The residue to look at first on this target, a polyketide cyclase from Reichenbachiella (possibly one domain of it), is a phenylalanine on a β-strand. Its aromatic side chain is exposed enough for a binder to bury, and polar strand backbone lies close by. So a good partner needs grease and hydrogen bonds side by side. The binder here is a 66-residue minibinder, changed a few residues at a time, with each variant compared against the best design so far, "the reference". Both the structures and the outcomes are computed: models of the interface were generated and then scored, and nothing was measured.

Target: MKEIRTEILIAAPIEVLWRVFIDFESYSDWNSIMTVSGELAVGHRLKLTVNLNGKVSSFRPKLTVIEDQRQVEWVGNLGHRRIFSGNHYFHFLPEGEGQTRFVHGERFSGVFSRGILKKVMDPTEEAFHKFNASLKEYAEDLVI
Starting binder: QDAEDKVINALTQMLLAGISINVEPFTAEEFKNMDFDFGGDFDFDPDTAAALKKAMQAELEELEKQ

The predicted pose of the binder on its target:
């Protein structure tokens, strides 16, 4: 089992941060990597677009965990038979008054060649950090 | 090299979306003989999809040499 795990401290109350996170229609105001649409309900598939290096592709991950103001998780599947899926997670942890610790990561399994794996893992983690920083900047502007 | 770049970009986008690729459940012969599509979970352009399928085939063949 492999994992990419990032976290960032955001100077916004959890209620504010959560509302920003689930307002999918406003993602274009802050998120240059990903757009999201669909119903936020367990068992439903979202439509994601991912923009990486000027290439945009669409995906339909399935929501698996939703806990109001605490977490959202989803998985995606590939192929004719279910081979493996990544468990993509967002966790919101209260961190004192007016602050939230935002944990953003993915657990996944599988065997890539070491050369390919390294070339994929590094830009993925970089994209997670960019996602987190953009969310932080946008959410903090709302509470000033 | 251009094909490798397409594969790396596609795999990175998939991982960002919460999709990982493993070819472990299939033998190379099973995969070669299947009418494999990527299902309805994502939408890649034809050149990228072809490059990815070829990379998956090569990974399976390499695993079987071990």
């Amino acid at each position: 089992m492999k994992e990419i795990r990032t976290e960032i401290l955001i100077a916004a109350p959890i209620e504010v941060l959560w509302r920003v996170f689930i307002d999918f229609e406003s993602y274009s105001d802050w998120n240059s990597i990903m757009t999201v649409s669909g119903e936020l309900a367990v068992g439903h598939r979202l439509k994601l677009t991912v923009n990486l290096n000027g290439k945009v592709s669409s995906f339909r991950p399935k929501l698996t965990v939703i806990e109001d103001q605490r977490q959202v998780e989803w998985v995606g599947n590939l192929g004719h038979r279910r081979i493996f899926s990544g468990n993509h997670y967002f966790h919101f942890l209260p961190e004192g008054e007016g602050q939230t610790r935002f944990v953003h990561g993915e657990r996944f399994s599988g065997v890539f060649s070491r050369g390919i794996l390294k070339k994929v893992m590094d830009p993925t983690e970089e994209a997670f950090h960019k996602f987190n920083a953009s969310l932080k900047e946008y959410a903090e502007d709302l509470v000033i | 090299q251009d094909a490798e770049d397409k594969v790396i970009n596609a795999l990175t986008q998939m991982l960002l979306a919460g999709i990982s690729i493993n070819v472990e459940p299939f033998t190379a012969e099973e995969f070669k003989n299947m009418d494999f599509d990527f299902g309805g979970d994502f939408d890649f352009d034809p050149d990228t999809a072809a490059a990815l399928k070829k990379a998956m085939q090569a990974e399976l063949e390499e695993l079987e040499k071990q």

That phenylalanine is Phe59 of the target. In the starting model, the binder's Gln13, Met14, Ala17, Ile19, Phe42 and Phe44 all pack against it. Gln13, on helix 1, also hydrogen-bonds to the target's strand backbone at Val50 and Lys55. Further along helix 1, Ile8, Leu11, Leu15 and Leu16 cover a target helix around Val120 and Thr124, and Glu4 forms a salt bridge with Lys119.

The first variant carries three swaps, Asp41Glu, Phe42Tyr and Thr48Glu. Predicted binding is unchanged, so the reference stays. On helix 3, Asp41 has a salt bridge with the target's Arg45 and a backbone bond with Arg60, and Glu41 keeps only marginal contact with either. Tyr42 still packs against Phe59 and Leu78 and adds a side-chain hydrogen bond to the backbone of Asn77. Glu48, on helix 4, gains a salt bridge with Lys55. The polar gains and losses may simply cancel.

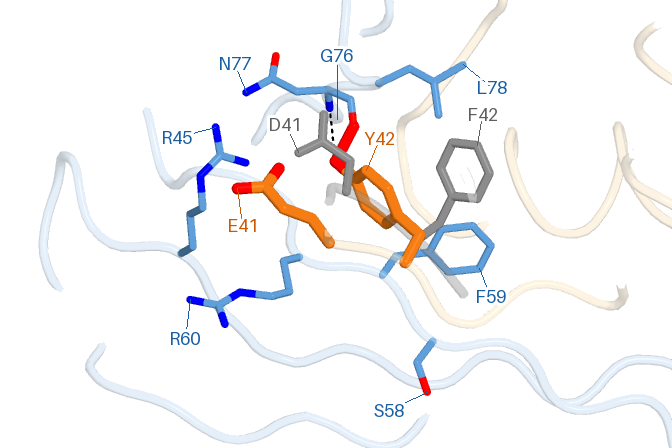
Close-up of Phe42Tyr and Asp41Glu, with the old side chains in gray, the new ones in orange and target residues, including Arg45, Phe59, Asn77 and Leu78, in blue. Here and below, any dashes link polar atoms that lie close in one sampled model; the discussion ignores those that don't recur across predictions.

Next comes a single swap, Val23Leu, in the loop after helix 1. The predicted effect is positive, and this becomes the new reference. Val23 has only slight contact with the target's Ile83, while Leu23 packs against Val111. A larger nonpolar side chain probably suits this nonpolar neighbor better. The model also loses both of Asp41's bonds, yet still comes out ahead.

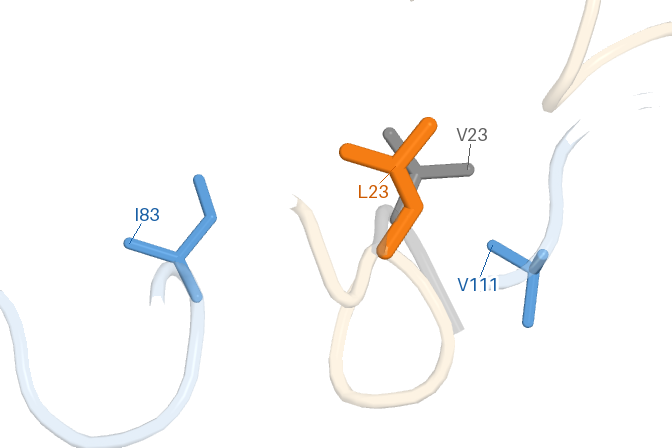
Close-up of Val23Leu with the target's Ile83 and Val111.

The next variant pairs Ile19Phe with Asp43Asn. It is computed to be neutral, and the reference stays. Ile19, in the same loop, touches Phe59, Gly76, Leu78 and Phe84. Phe19 keeps the first two but trades the others for Arg60 and Pro61. Asn43 gains a backbone bond with Ser58, which Asp43 merely packs against. The bulkier aromatic seems to exchange one set of neighbors for another of similar worth.

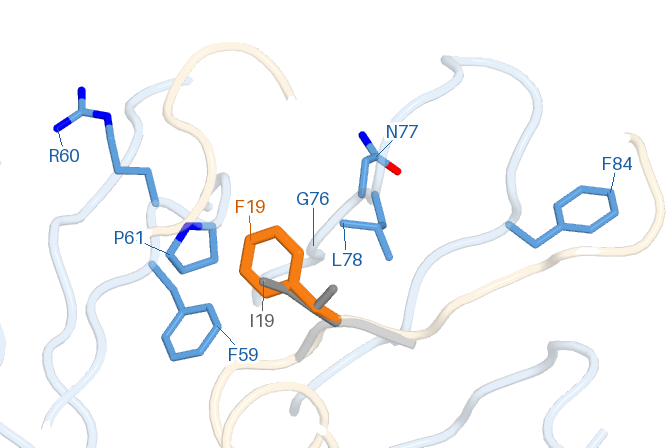
Close-up of Ile19Phe with target residues including Phe59, Arg60, Pro61, Leu78 and Phe84.

Asn9Leu and Ile19Thr are tried together. Again there is no predicted change, and the reference is kept. On helix 1, Asn9 hydrogen-bonds to the target's Asn53, whereas Leu9 packs against Leu52 and Lys55. Thr19 gives up Phe59 and Leu78, holds on to Gly76 and Phe84, and adds a side-chain hydrogen bond to Gly76's backbone. Each swap trades one kind of contact for another, which may be why the totals match.

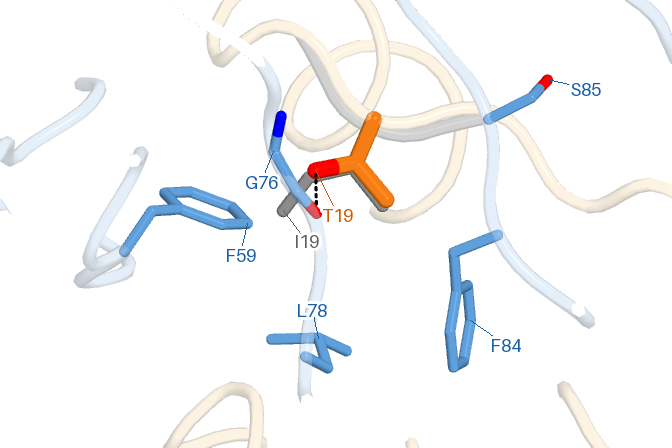
Close-up of Ile19Thr with target residues including Phe59, Gly76, Leu78 and Phe84.

Now Met14Val on helix 1 and Glu59Tyr on helix 4. The modelled interface deteriorates badly, and the reference stands. Met14 packs against Phe59 and Phe84. Glu59 rests on Phe112 and Ser113 and hydrogen-bonds to Ser113's backbone. The variant gives no trustworthy model, so its new contacts can't be read. Valine's smaller size could leave the two phenylalanines less well covered, but the swaps can't be separated.

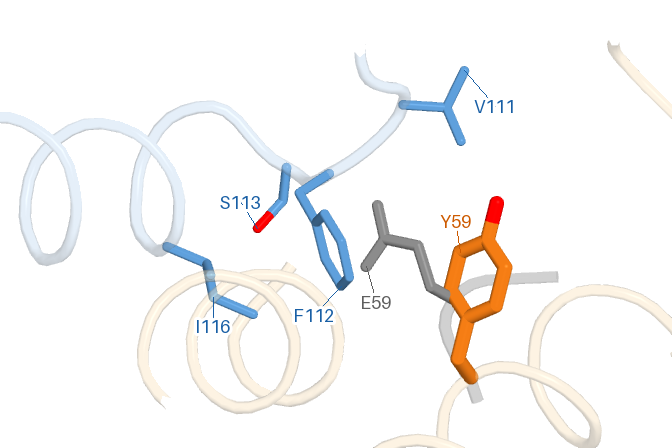
Close-up of Glu59Tyr, laid onto the earlier design's pose, with the target's Val111, Phe112, Ser113 and Ile116.

Another pair is Leu15Tyr and Met34Pro. This is computed to be strongly unfavorable, and the reference is retained. Leu15 sits on helix 1 against Glu106, Phe108 and Thr124, while Met34, on helix 2, has no lasting contact with the target. Here too the model is too uncertain to show what replaces them. Tyrosine may be too large and polar for leucine's place, though the proline could equally be to blame.

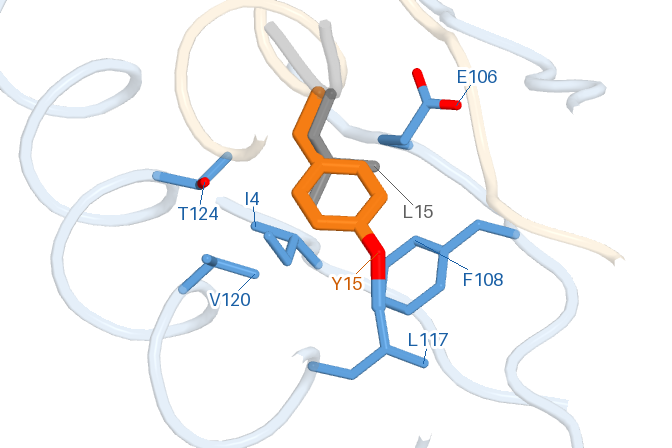
Close-up of Leu15Tyr with target residues including Glu106, Phe108, Val120 and Thr124.

Thr12Ile and Ser20Ala follow. Predicted binding is improved, and the pair is carried forward as the new reference. On helix 1, Ile12 keeps Thr12's contacts with Leu52, Pro123 and Thr124 and adds Val120. In the loop, Ala20 keeps the backbone bond with Ser85 and the packing against Phe108, but loses serine's hydrogen bond to the backbone of Ser109. The extra nonpolar contact at position 12 may outweigh that loss.

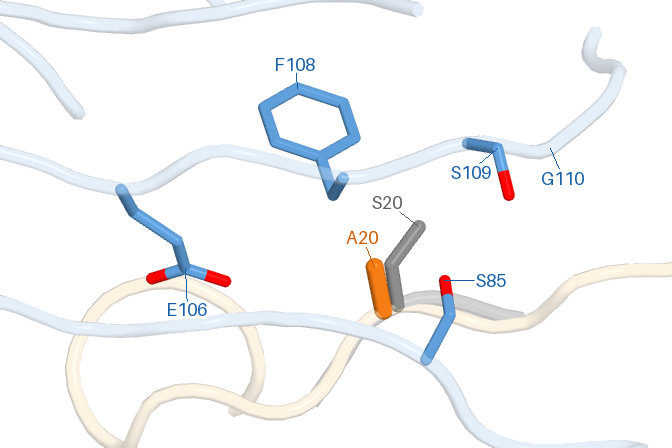
Close-up of Ser20Ala with target residues including Ser85, Phe108 and Ser109.

A four-swap variant brings Ile8Phe, Gln13His, Asp43Thr and Leu63Phe. It is expected to reduce affinity, and the reference stays. Phe8 touches the same residues as Ile8: Ile116, Lys119 and Val120. His13 keeps a hydrogen bond to Ser57 but exchanges Gln13's bonds to the backbone of Val50 and Lys55 for one to Leu52's. Thr43 loses the hydrogen bond to Ser58, and Phe63 loses Leu63's contact with Val111. Weaker polar pairing is a plausible cause, shared among the swaps.

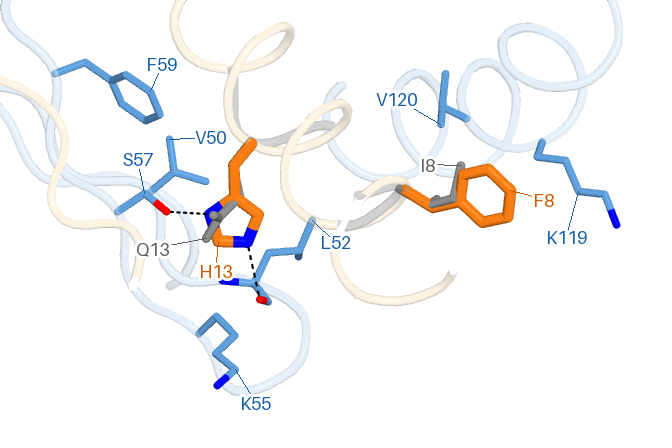
Close-up of Gln13His and Ile8Phe with target residues including Val50, Lys55, Ser57, Lys119 and Val120.

The next variant combines Gln13Phe and Ala20Met. The predicted effect is strongly negative, so nothing is carried forward. Phe13 still packs against Val50, Leu52 and Phe59, and adds Lys55 and Ser57, but every hydrogen bond made by Gln13 is gone. Met20 keeps Ala20's contacts. A nonpolar ring cannot replace glutamine's polar bonds, which probably matters here, although methionine's extra bulk isn't ruled out.

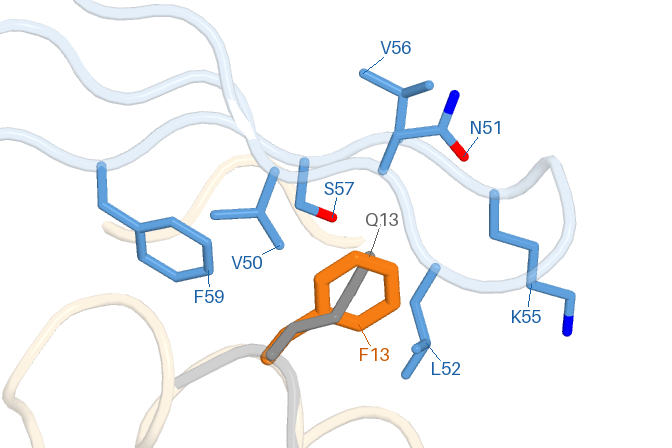
Close-up of Gln13Phe with target residues including Val50, Leu52, Lys55, Ser57 and Phe59.

Pro25Ala, Phe26Thr and Asp41Leu are made together. The modelled interface improves, giving a new reference. Ala25, in the loop, now packs against Arg82, where Pro25 has no steady contact. Thr26 keeps Phe26's contact with Ile83. On helix 3, Leu41 packs against Phe84, while Asp41 has only faint contact with Leu78 and His80. A nonpolar side chain plausibly fits better beside that phenylalanine, but the gain belongs to all three.

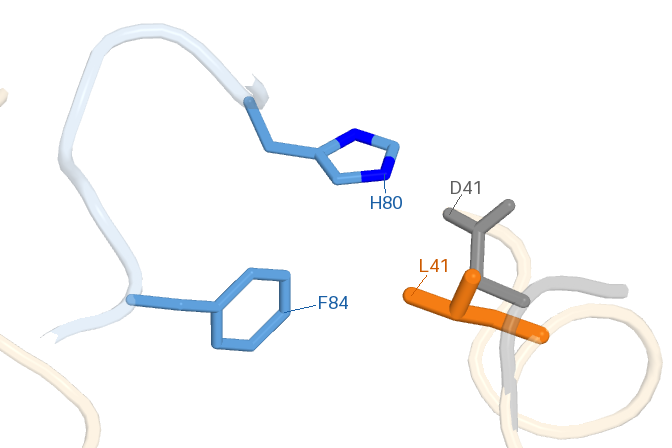
Close-up of Asp41Leu with the target's His80 and Phe84.

Then come Ile8Glu, Asn9Leu and Gly18Tyr. Predicted binding is greatly reduced, and the reference remains. Ile8 packs against Lys119 and Val120, Asn9 against Leu52, and Gly18, at the end of helix 1, shares a backbone bond with Gly76. No reliable model shows what the new residues do. Tyrosine is far larger than glycine, so crowding near Gly76 is one possible cause among several.

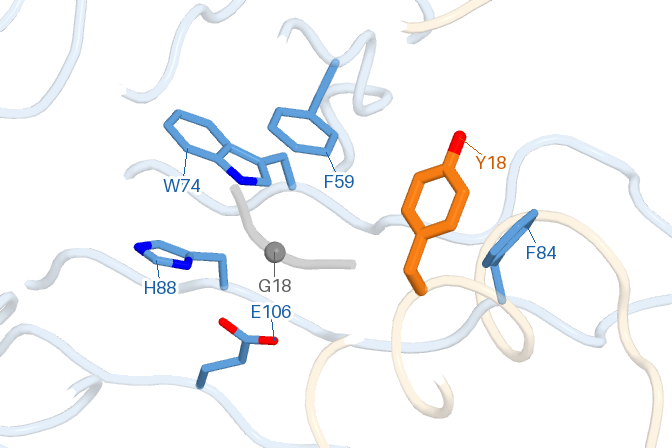
Close-up of Gly18Tyr, laid onto the earlier design's pose, with target residues including Phe59, Trp74 and Phe84.

Glu30Asn, Phe38Tyr and Leu52Lys form the next set. The result is computed to be very unfavorable, and the reference holds. Phe38, on helix 3, packs against Phe84. Leu52, on helix 4, lies at the edge of Phe112, and Glu30 on helix 2 has no steady partner. The variant's own contacts can't be trusted. Putting lysine's charge near Phe112 may hurt, but nothing isolates it.

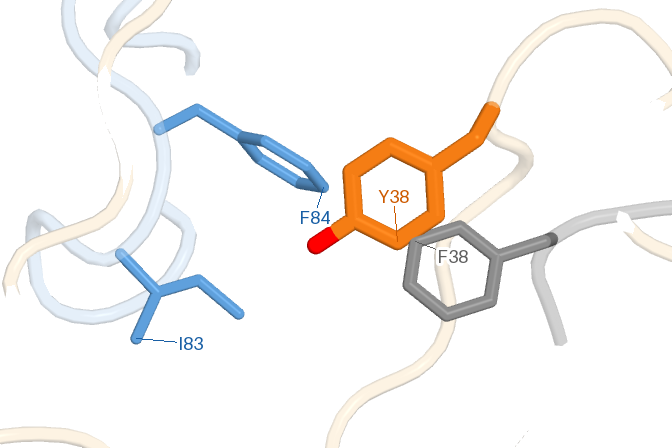
Close-up of Phe38Tyr, laid onto the earlier design's pose, with the target's Ile83 and Phe84.

A lone swap, Asn33Ala, is tested on helix 2. Predicted binding is unchanged, and the reference stays. Neither side chain has steady contact with the target, which fits the flat result. The salt bridge between the binder's Asp45 and Lys55 also disappears from this model without a visible penalty.

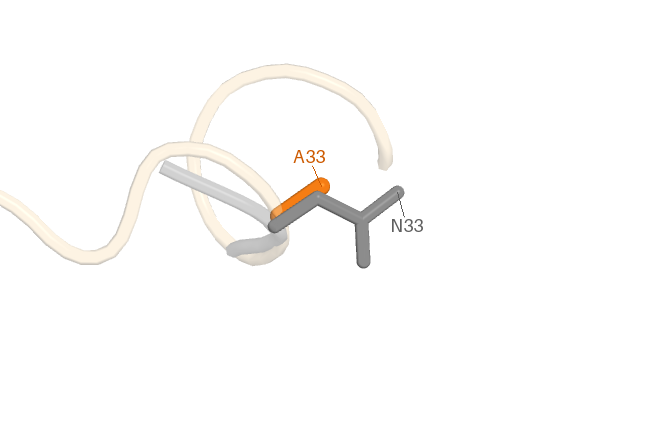
Close-up of Asn33Ala, with no target residue near enough to be drawn.

Glu4Val, Leu11Gly, Ile12Val and Glu59Ala arrive as a group. The modelled interface deteriorates sharply, and the reference is kept. Glu4 has its salt bridge with Lys119, Leu11 packs against Phe112 and Val120, Ile12 against Leu52, Val120 and Pro123, and Glu59 hydrogen-bonds to Ser113's backbone. No dependable model exists for the variant. Each swap removes charge or bulk from a contacting position, so the harm may be cumulative.

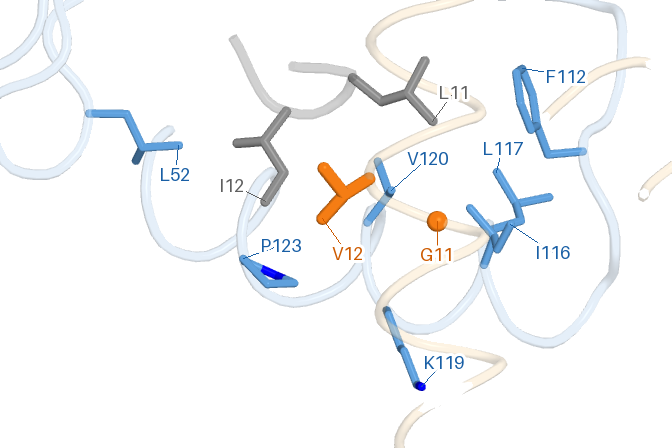
Close-up of Ile12Val and Leu11Gly, laid onto the earlier design's pose, with target residues including Leu52, Phe112, Val120 and Pro123.

Ile8Ser, Ile19Pro and Ala20Asn come next. This is expected to reduce affinity severely, and the reference stays. The whole binder settles differently. Ser8 has only weak contact with Lys119 and Val120, and Pro19 keeps Phe84 but loses Phe59 and Gly76. Asn20 leaves Ser85 and Phe108 for Arg45 and Pro61. Replacing nonpolar side chains with small polar ones probably weakens the packing, though the shift blurs each swap's share.

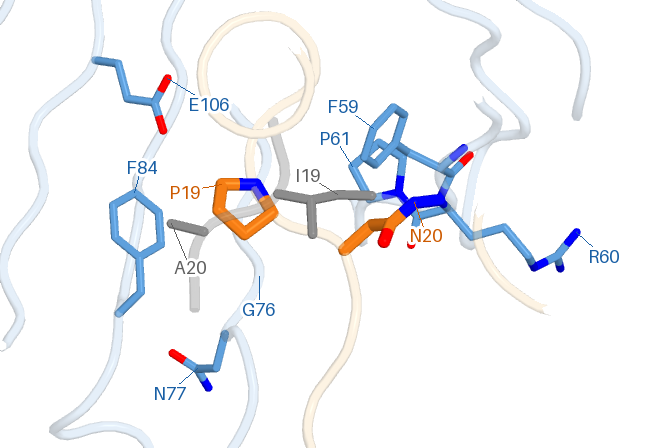
Close-up of Ala20Asn and Ile19Pro, with the old binder laid onto the new pose and target residues including Phe59, Pro61, Gly76 and Phe84.

Lys6Leu, Ile21Pro, Gly40Glu and Met56Ile are introduced together. They are computed to be favorable, and this variant becomes the reference. Leu6, on helix 1, only grazes Lys55. Pro21, in the loop, keeps Phe112 but drops Phe84. Glu40 finds no steady partner, and Ile56 on helix 4 keeps Met56's contact with Phe112. These contacts don't explain the gain. Small additions appear elsewhere, such as Glu24 against Gly110.

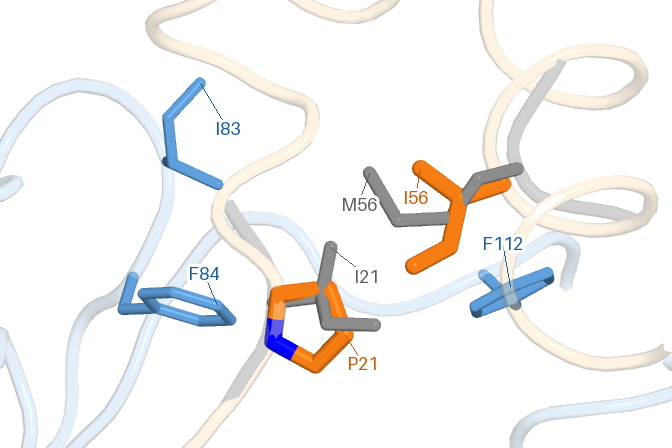
Close-up of Ile21Pro and Met56Ile with the target's Ile83, Phe84 and Phe112.

Leu16Lys is paired with Ala20Glu. Predicted binding is drastically reduced, and the reference stays. Leu16, on helix 1, packs against Val50, Ala127 and Phe128, while Ala20 sits by Phe108 and bonds to Ser85 through its backbone. The variant has no reliable model. Both swaps put charge where the reference has nonpolar contact, a likely but unseparated cause.

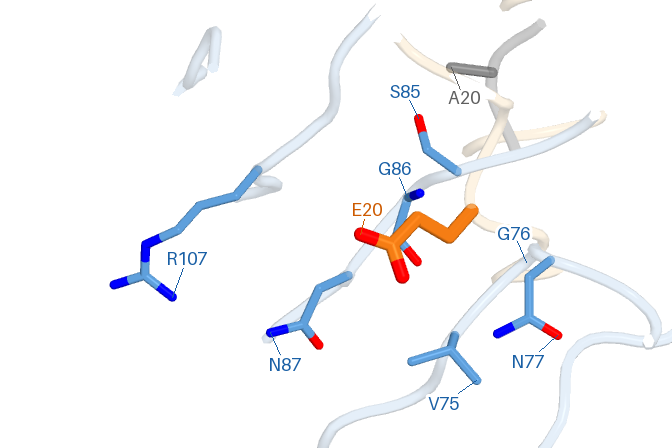
Close-up of Ala20Glu, laid onto the earlier design's pose, with target residues including Gly76, Ser85 and Asn87.

Leu15Met and Glu59Leu make up the next variant. The predicted effect is negative, and the reference is unchanged. Met15 keeps Phe108 but loses Thr124. Leu59 gives up Phe112, Ser113 and the hydrogen bond to Ser113's backbone, and packs against Leu117 instead. Leucine can't make that hydrogen bond, which may account for part of the drop.

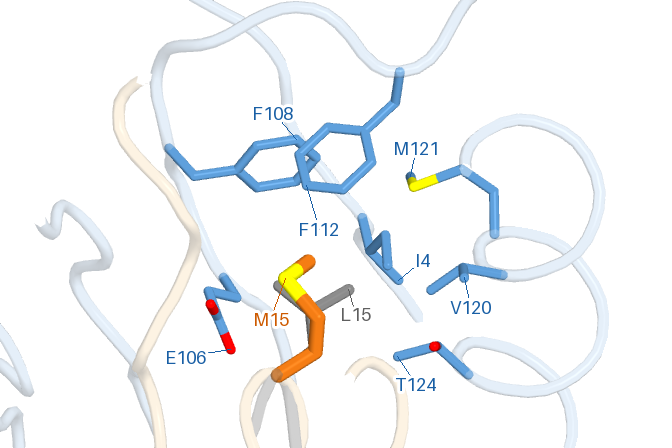
Close-up of Leu15Met with target residues including Glu106, Phe108, Val120 and Thr124.

The best design overall is therefore the variant that brought in Leu6, Pro21, Glu40 and Ile56, on top of Leu23, Ile12, Ala20, Ala25, Thr26 and Leu41. Its predicted binding is far better than the starting design's.

Final binder: QDAEDLVINALIQMLLAGIAPNLEATTAEEFKNMDFDFGELFDFDPDTAAALKKAIQAELEELEKQ

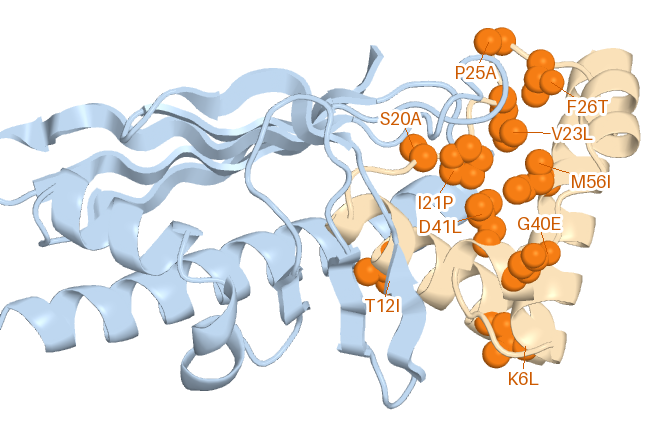
The whole final complex, with the target in pale blue, the binder in pale orange and the side chains that differ from the start as orange spheres.

So what does this target want? The predictions favor a nonpolar face on helix 1, with Ile8, Leu11, Ile12, Leu15 and Leu16 against Val120, Phe108 and Phe128. Polar, charged or much smaller residues there appear only in variants that score far worse, always in company. Keep Gln13 for the strand backbone beside Phe59: both His and Phe go with losses. Keep Glu59 too, since Tyr, Ala and Leu all sit in losing sets.

In the loop, Leu23 is the best-supported choice, because it was tested alone. Position 20 favors something small: Ala and Ser both work, while Met, Asn and Glu all appear in poor variants. Position 19 is more forgiving, with Phe and Thr both neutral. Leu41 beside Phe84 looks useful, but its gain is shared. Above all, avoid burying charge against the nonpolar patches, or giving up hydrogen bonds to the strand for extra grease.